# Side-chain requirements of a minibinder against Methylobacterium cellulose synthase

The target is a cellulose synthase protein from Methylobacterium, and the sequence studied may represent only one domain.

Target sequence: MSTPDTHLMAQRPRWRLFLRVLAARLDSVLDADQRDALLRDVGADMARGAALPPVSTLDALEDEINEVLSDLGWGRASLALDEAARVLSIVHTHLPTIGSIEGRHGPWLSAVLEGLYTSWLAQQPHAAPGLVARRTARRTKDVLVLTYGKDSAMTGSPA

The binder is a 63-residue minibinder.

Starting sequence: SLDPLKPVIVSQLDRKETKAYLRYQKRIFGEKAKRTFTRLFRQHPENFAISKKELEEIFSEPN

In silico complex, binder last:
């Protein structure tokens, strides 16, 4: 007879139903700004739990980020520097989705990634206080583009 | 090198923030920071919300 322990160790937990219900519950009690703030804090906590070593190149930073994302199964990051425009972009591909709730304000994990990337970049010794990763309007179903800079809502600059 | 990221960072900062940032970078990296930001200022002074004189003053301060 096979043992229950062997069977249980061979199966992966199924999280989709739980995460979908959790996301729906959060949407029912929080508005979009409150939800995004909470999820950014979750992302920041994840970055502290999976801290990056200090690195000396942008390619090394990207490699460290992708090591963690690979372990999470959360897709892949590409750091794109446009020196002429003075913009650092984070192109996140193959982002998993959770249920239908993600469609109302983009992928539910978008705010988690904003917090995650903000905190990871702040861990580097070249970081400046007050710079954040924030999603842009450029997105597809499984591609999210963020920029690293001042939060435009805090500066009051028109979009 | 993370040197290409530094122009992106400083171009986002106002005058007060730039001074604080450069003092922080000087504290962490010492003379390496002086060489780096002097070069970056020379190449693209428009990225800095401070004057050349202010840059020189920051890196002349005792730690």
């Amino acid at each position: 007879m096979s043992t229950p322990d062997t069977h249980l160790m061979a199966q992966r937990p199924r999280w989709r139903l739980f995460l979908r219900v959790l996301a729906a519950r959060l949407d029912s009690v929080l508005d979009a700004d409150q939800r995004d703030a909470l999820l950014r804090d979750v992302g920041a906590d994840m970055a502290r739990g999976a801290a990056l070593p200090p690195v000396s190149t942008l390619d090394a930073l990207e490699d460290e980020i992708n090591e963690v994302l690979s372990d999470l199964g959360w897709g892949r990051a590409s750091l794109a520097l446009d020196e002429a425009a003075r913009v650092l972009s984070i192109v996140h591909t193959h982002l998993p989705t959770i249920g239908s709730i993600e469609g109302r304000h983009g992928p539910w994990l978008s705010a988690v990634l904003e917090g995650l990337y903000t905190s990871w970049l702040a861990q580097q010794p070249h970081a400046a206080p007050g710079l954040v990763a924030r999603r842009t309007a450029r997105r597809t179903k499984d591609v999210l583009v963020l920029t690293y800079g001042k939060d435009s809502a805090m500066t009051g600059s028109p979009a | 090198s993370l040197d290409p990221l530094k122009p992106v960072i400083v171009s986002q900062l106002d005058r007060k923030e730039t001074k604080a940032y450069l003092r922080y970078q000087k504290r962490i990296f010492g003379e390496k920071a002086k060489r780096t930001f002097t070069r970056l200022f020379r190449q693209h002074p428009e990225n800095f919300a401070i004057s050349k004189k202010e840059l020189e003053e920051i890196f002349s301060e005792p730690n």

The target site combines a loop at Ser56 and Thr57, strand residues Arg86 to Leu88, a loop from Pro125 to Leu131, and the stretch from Tyr148 to Lys150. The binder initially lays its first helix across this surface, with its second helix beside target Pro125 to Ala128.

All structures described here, and every gain, loss or lack of change, are estimated by computation rather than measured. Each design is compared with the working design, the best obtained up to that point. Replacements always refer to the binder.

## 1. L2N + Y21Q

L2N + Y21Q is predicted to be very harmful. In the starting binder, Leu2 rests against target Ser56 to Leu58 and His126, while Tyr21 hydrogen-bonds to the His126 backbone and covers Ala127 and Ala128. Both give way to polar amides, and no reliable bound arrangement emerges. Lost hydrophobic surface is a plausible cause.

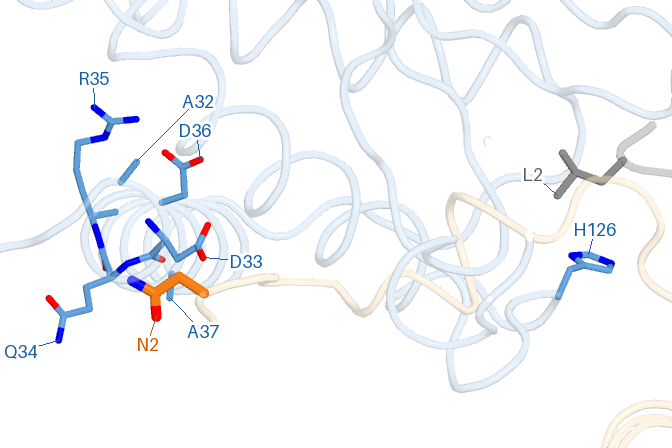
L2N overlaid on the earlier pose, with target Ala32 to Ala37 and His126; in the close-ups, old side chains are gray, new ones orange and target residues blue. Each close-up shows one of several predicted models, with close polar atoms joined by dashes; the description keeps to bonds found in a majority of the models.

## 2. P7L + R27K

With P7L + R27K, predicted affinity rises. Binder Pro7 only grazes target Arg86, and neither Leu7 nor either residue at position 27 touches the target consistently. Binder Leu2 even loses target Leu58, so contacts do not explain the gain. Removing a proline may steady the first helix. Both replacements enter the working design.

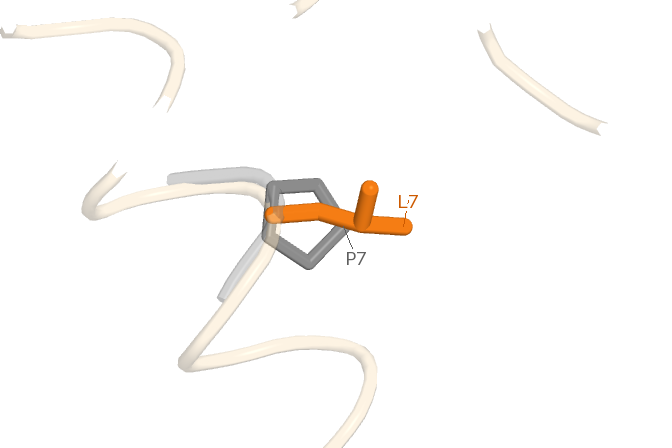
P7L, with no target residue near enough to be drawn.

## 3. Y21F + I28V

Predicted affinity falls sharply with Y21F + I28V. Binder Phe21 lies against target His126 and Ala128, but lacks the hydroxyl with which tyrosine bonds to the His126 backbone. Val28 gives up only a marginal contact with target Pro125, making the missing hydrogen bond the likelier cause.

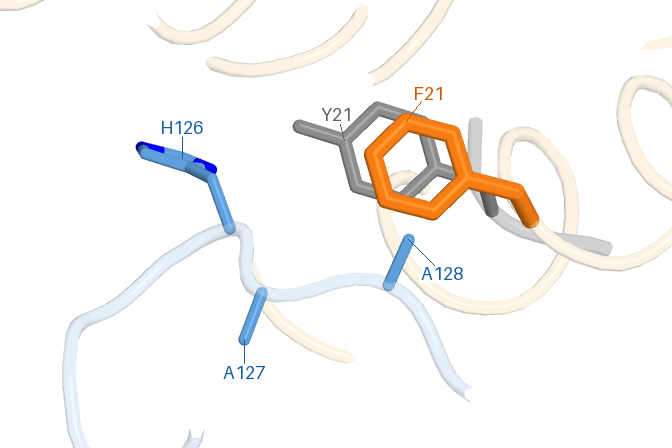
Y21F beside target His126, Ala127 and Ala128.

## 4. L2Q + E46Q

The pair L2Q + E46Q is predicted to be strongly harmful. Binder Gln2 keeps target Ser56 and His126 but loses Thr57, and brings a polar group to a surface that leucine covered. Position 46 remains at the fringe of target Arg86, now without a complementary negative charge. Either change could contribute.

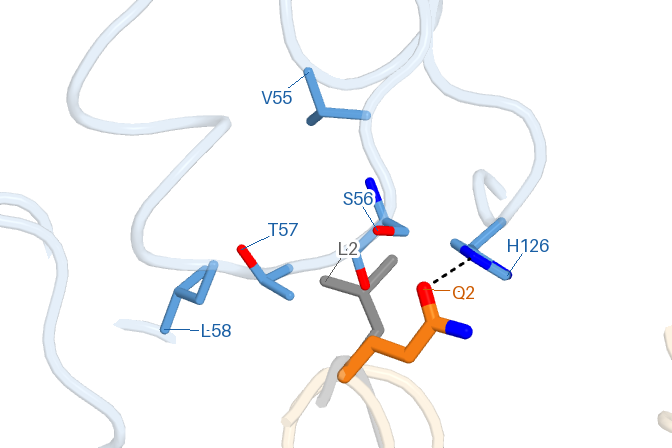
L2Q with target Val55 to Leu58 and His126.

## 5. S1F + N47Y

S1F + N47Y produces a large fall in predicted affinity. Binder Phe1, like serine, only brushes the target around Thr57 and Leu58, while Tyr47 makes fuller contact with target Arg86 than asparagine does. The contacts offer no clear reason for the loss.

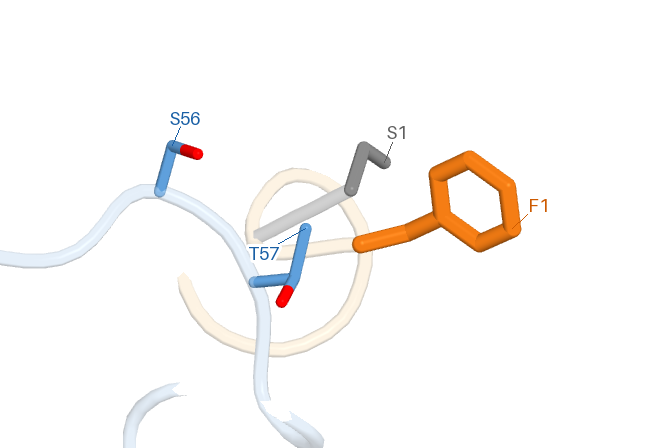
S1F near target Ser56 and Thr57.

## 6. L2F + F29L

Predicted affinity falls with L2F + F29L. Binder Phe2 adds target Val55 and Leu58 to the contacts of leucine, but Leu29 no longer reaches Pro125 and His126, which the phenylalanine ring covered. Binder Gln12 also loses target Leu131. These losses may outweigh the wider contact at position 2.

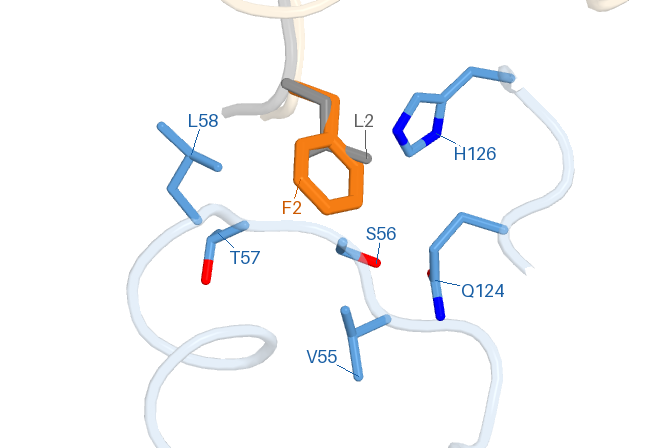
L2F among target Val55 to Leu58, Gln124 and His126.

## 7. E17Q + Y21T

For E17Q + Y21T, the predicted effect is very harmful, and the binder cannot be placed with confidence. Glutamine lacks the charge for the salt bridge between binder Glu17 and target Lys150. Threonine has a hydroxyl but is probably too short to reach the target His126 backbone as Tyr21 does.

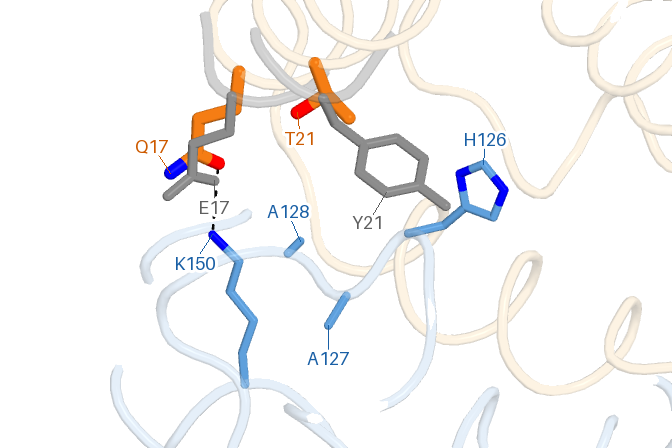
Y21T and E17Q with target His126 to Ala128 and Lys150.

## 8. I9M + I28A

I9M + I28A is predicted to be harmless, leaving affinity about level. Binder Ile9 contacts target Leu131, and the longer, flexible methionine also reaches Ala127, Ala128 and Tyr148. Ala28 loses the faint contact with target Pro125. Both positions appear to have some latitude, although opposing effects could cancel. The working design is unchanged.

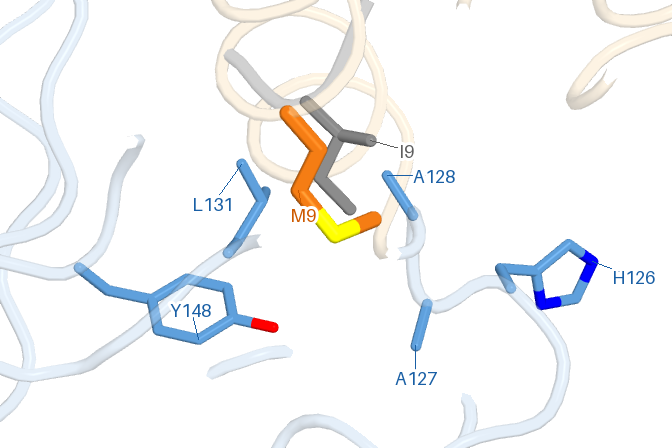
I9M with target His126 to Ala128, Leu131 and Tyr148.

## 9. S11T + Q12S

Under S11T + Q12S, predicted affinity falls. Binder Gln12 lies against target Leu131 and Gly149 and hydrogen-bonds with Lys150, whereas the short serine hardly reaches them. Binder Thr11 and Val8 both withdraw from target Arg86. New contacts elsewhere on the first helix apparently fail to compensate.

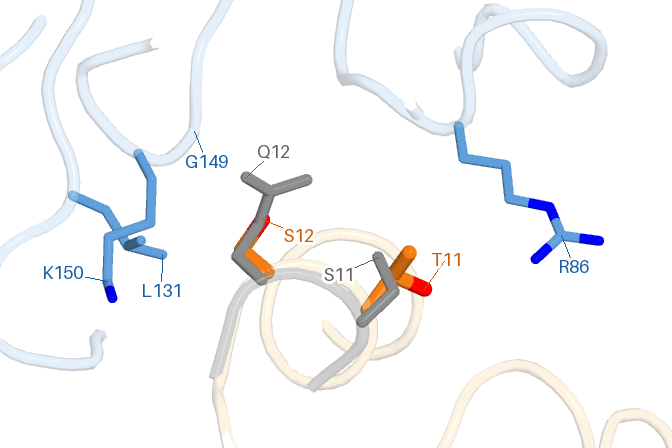
Q12S and S11T with target Arg86, Leu131, Gly149 and Lys150.

## 10. Q12F + E46V

Q12F + E46V is predicted to do substantial harm. Binder Phe12 touches target Leu131, Gly149, Lys150 and Ala153, but the hydrogen bonds with Lys150 disappear. Val46 stays peripheral to target Arg86 and removes a negative charge. Nonpolar bulk seems a poor substitute for these polar groups.

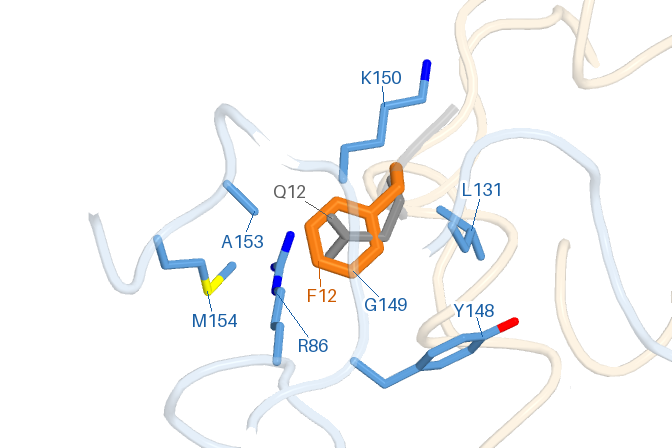
Q12F with target Arg86, Leu131, Tyr148 to Lys150, Ala153 and Met154.

## 11. L5Q + I9L

With L5Q + I9L, predicted affinity falls steeply, and no dependable complex is obtained. Binder Leu5 and Ile9 previously met target Leu88 and Leu131, respectively. Since position 9 accepts methionine in design 8, the more suspect change is the polar glutamine at position 5, facing a hydrophobic patch.

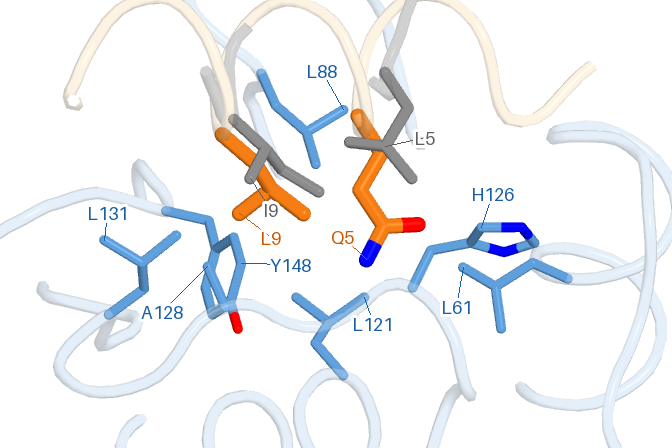
I9L and L5Q among target Leu61, Leu88, Leu121, His126, Leu131 and Tyr148.

## 12. K6L + Q12N

K6L + Q12N is predicted to be helpful. Binder Leu6 gives up the hydrogen bond from lysine to target His126 but still rests against that residue. Asn12 preserves the contacts of glutamine and adds a hydrogen bond to the target Arg86 backbone, linking two segments of the site.

Binder Ser1 also gains a backbone hydrogen bond with target Leu58, Pro4 meets Leu58 and Leu5 meets Tyr148, although Val8 leaves Arg86. The first helix may be better seated, but neither replacement can be credited alone. Both join the working design.

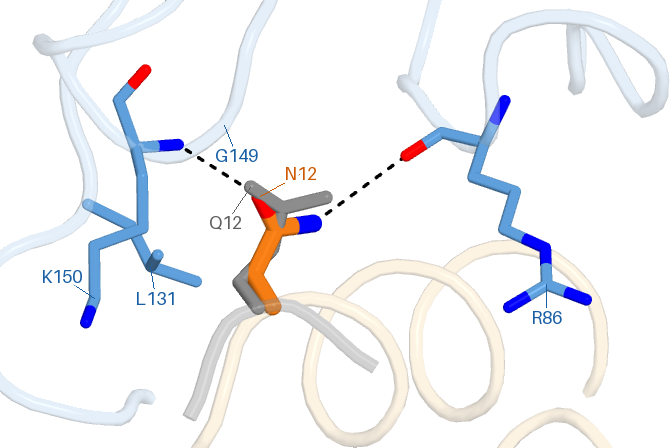
Q12N with target Arg86, Leu131, Gly149 and Lys150.

## 13. L5A + Y21W

A large drop in predicted affinity follows L5A + Y21W. Binder Ala5 touches target Leu81 instead of Tyr148, while Trp21 hydrogen-bonds to the backbones of target His126 and Ala127. Binder Ser1 loses its bond to target Leu58, Leu2 leaves His126, and Glu46 loses a backbone bond to Arg86. A smaller residue at position 5 and a larger one at 21 may together shift the binder.

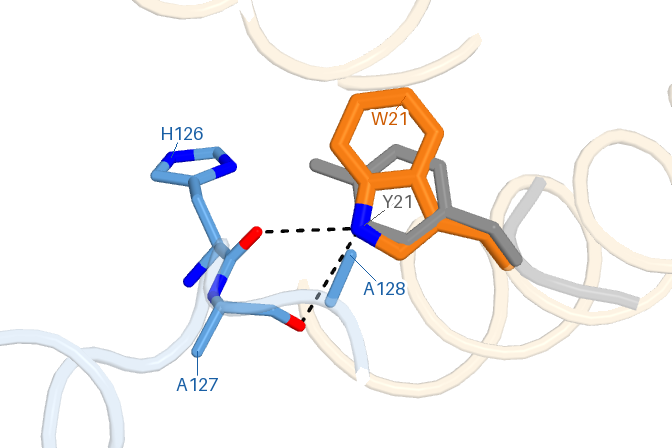
Y21W beside target His126, Ala127 and Ala128.

## 14. S1T + Y21L

S1T + Y21L is predicted to be severely harmful, leaving the binding arrangement uncertain. Binder Ser1 bonds to target Leu58 through its backbone, which threonine could in principle also do. Leucine at position 21 has neither the ring nor the hydroxyl that tyrosine presents to target His126 and Ala128, and is the more probable cause.

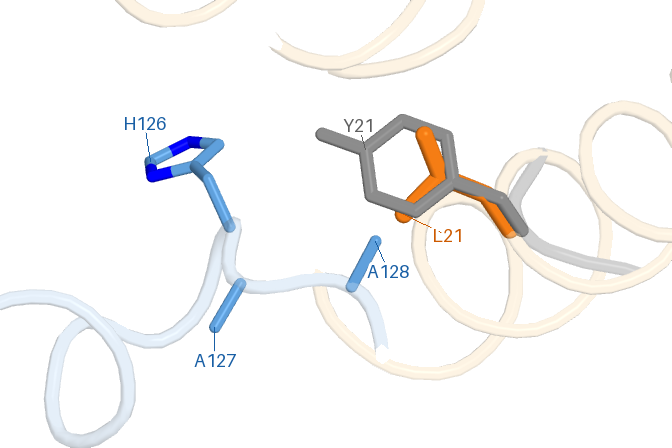
Y21L beside target His126, Ala127 and Ala128.

## 15. I9V + N12F

Predicted affinity falls with I9V + N12F. Binder Val9 still meets target Leu131. Phe12 retains its packing and its own backbone bond to target Lys150, but its side chain cannot hydrogen-bond to the Arg86 and Lys150 backbones. Binder Ser11 and Glu46 also lose contacts with Arg86. The result again suggests that position 12 suits an amide.

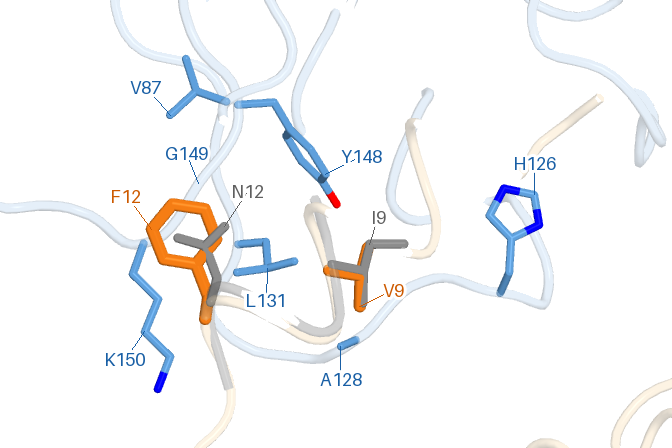
N12F and I9V with target Val87, His126, Ala128, Leu131 and Tyr148 to Lys150.

## 16. Y24T + L55I

The combination Y24T + L55I is predicted to be helpful. Neither binder position, in the second and fourth helices respectively, makes lasting contact with the target before or after. Binder Glu46 loses its backbone bond to target Arg86. The gain is unexplained by contacts and may arise within the binder's own fold. Both replacements are carried into the working design.

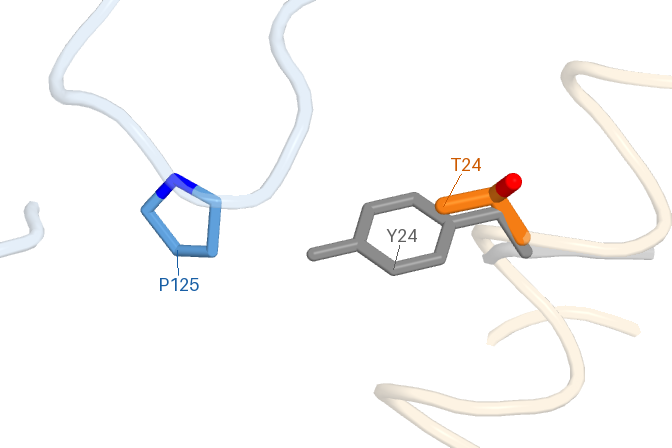
Y24T near target Pro125.

## 17. L2Y + Y21W

L2Y + Y21W lowers predicted affinity markedly. Binder Tyr2 loses the contacts of leucine with target Ser56, Thr57 and His126, whereas Trp21 keeps both the His126 backbone bond and the Ala128 contact. Binder Ser11 leaves target Arg86, while Glu46 gains a salt bridge to it and Ile9 reaches His126. Detachment at position 2 is the clearest loss, though tryptophan may also fit poorly.

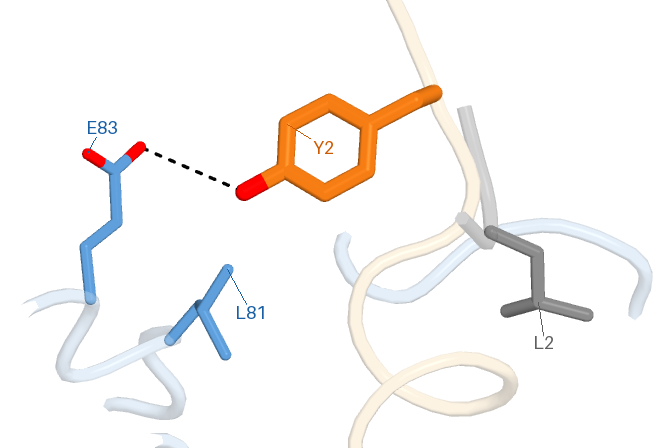
L2Y with target Leu81 and Glu83, the old binder overlaid on the new pose.

## 18. L2K + L5N

With L2K + L5N, the predicted harm is large, and no credible placement is found. Binder Leu2 had covered target Ser56, Thr57 and His126, and Leu5 had met Leu121 and Tyr148. A charged lysine and a polar asparagine probably strip this end of the helix of its hydrophobic anchorage.

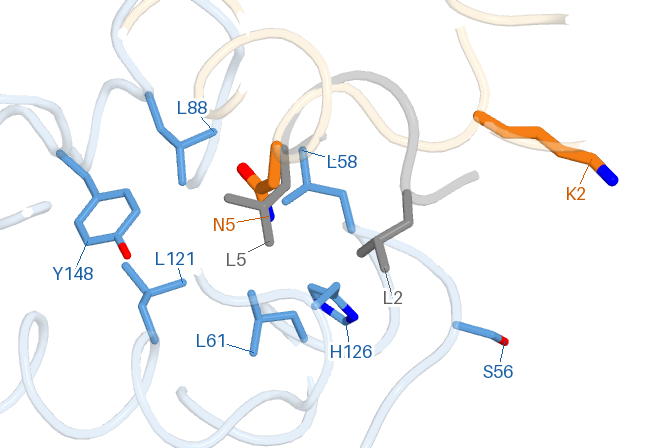
L2K and L5N overlaid on the earlier pose, with target Ser56, Leu58, Leu88, Leu121, His126 and Tyr148.

## 19. Q25K + F29M

Predicted affinity falls with Q25K + F29M. Binder Lys25 keeps the hydrogen bond to the target Pro125 backbone and adds one to Ala127, while Met29 touches His126 as well as Pro125. Binder Leu2 loses target His126 but gains a backbone bond with Ser56. These mostly added contacts do not account for the decline, although design 6 also fares worse without the Phe29 ring.

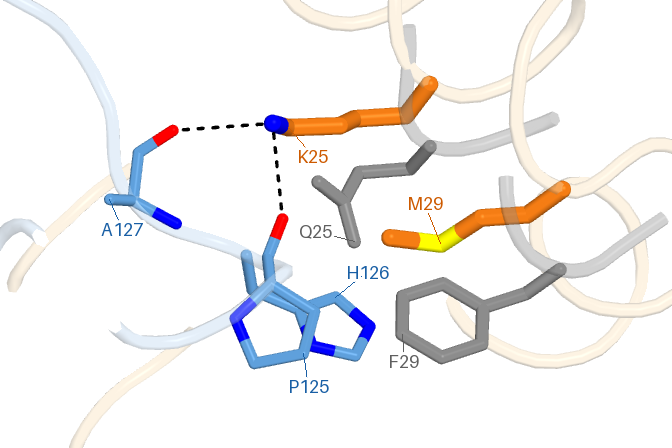
Q25K and F29M with target Pro125, His126 and Ala127.

## The resulting binder

The best overall is design 16, which carries K6L + P7L + Q12N + Y24T + R27K + L55I. Its predicted affinity is far above that of the starting binder, and its interface is modelled with confidence.

Final sequence: SLDPLLLVIVSNLDRKETKAYLRTQKKIFGEKAKRTFTRLFRQHPENFAISKKEIEEIFSEPN

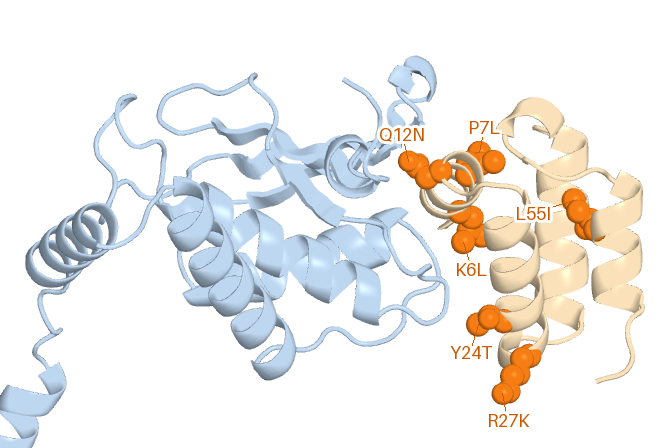
The final complex, with the target pale blue, the binder pale orange and side chains that differ from the start as orange spheres.

## What the target wants from a binder

Because replacements come in pairs, preferences at single positions remain inferences. The predictions favor a hydrophobic face on the binder's first helix: Leu2 against target Ser56, Thr57 and His126, Leu5 against Leu121 and Tyr148, Leu6 against His126, Val8 against Val87 and Leu88, and isoleucine or methionine at position 9 against Leu131. At binder position 12 they favor an amide, with asparagine bridging the target Arg86 and Lys150 backbones.

On the second helix, the favored binder residues are Glu17 opposite target Lys150, Tyr21 bonded to the His126 backbone, and Gln25 and Phe29 at Pro125. Every design that replaces Tyr21 fares far worse, even when tryptophan keeps the hydrogen bond, so both shape and bonding probably matter.

The predictions argue against polar or aromatic residues at binder position 2, polar or small ones at 5, serine or phenylalanine at 12, and removal of the Phe29 ring. Additional contacts alone do not reliably raise predicted affinity, whereas changes away from the interface sometimes do.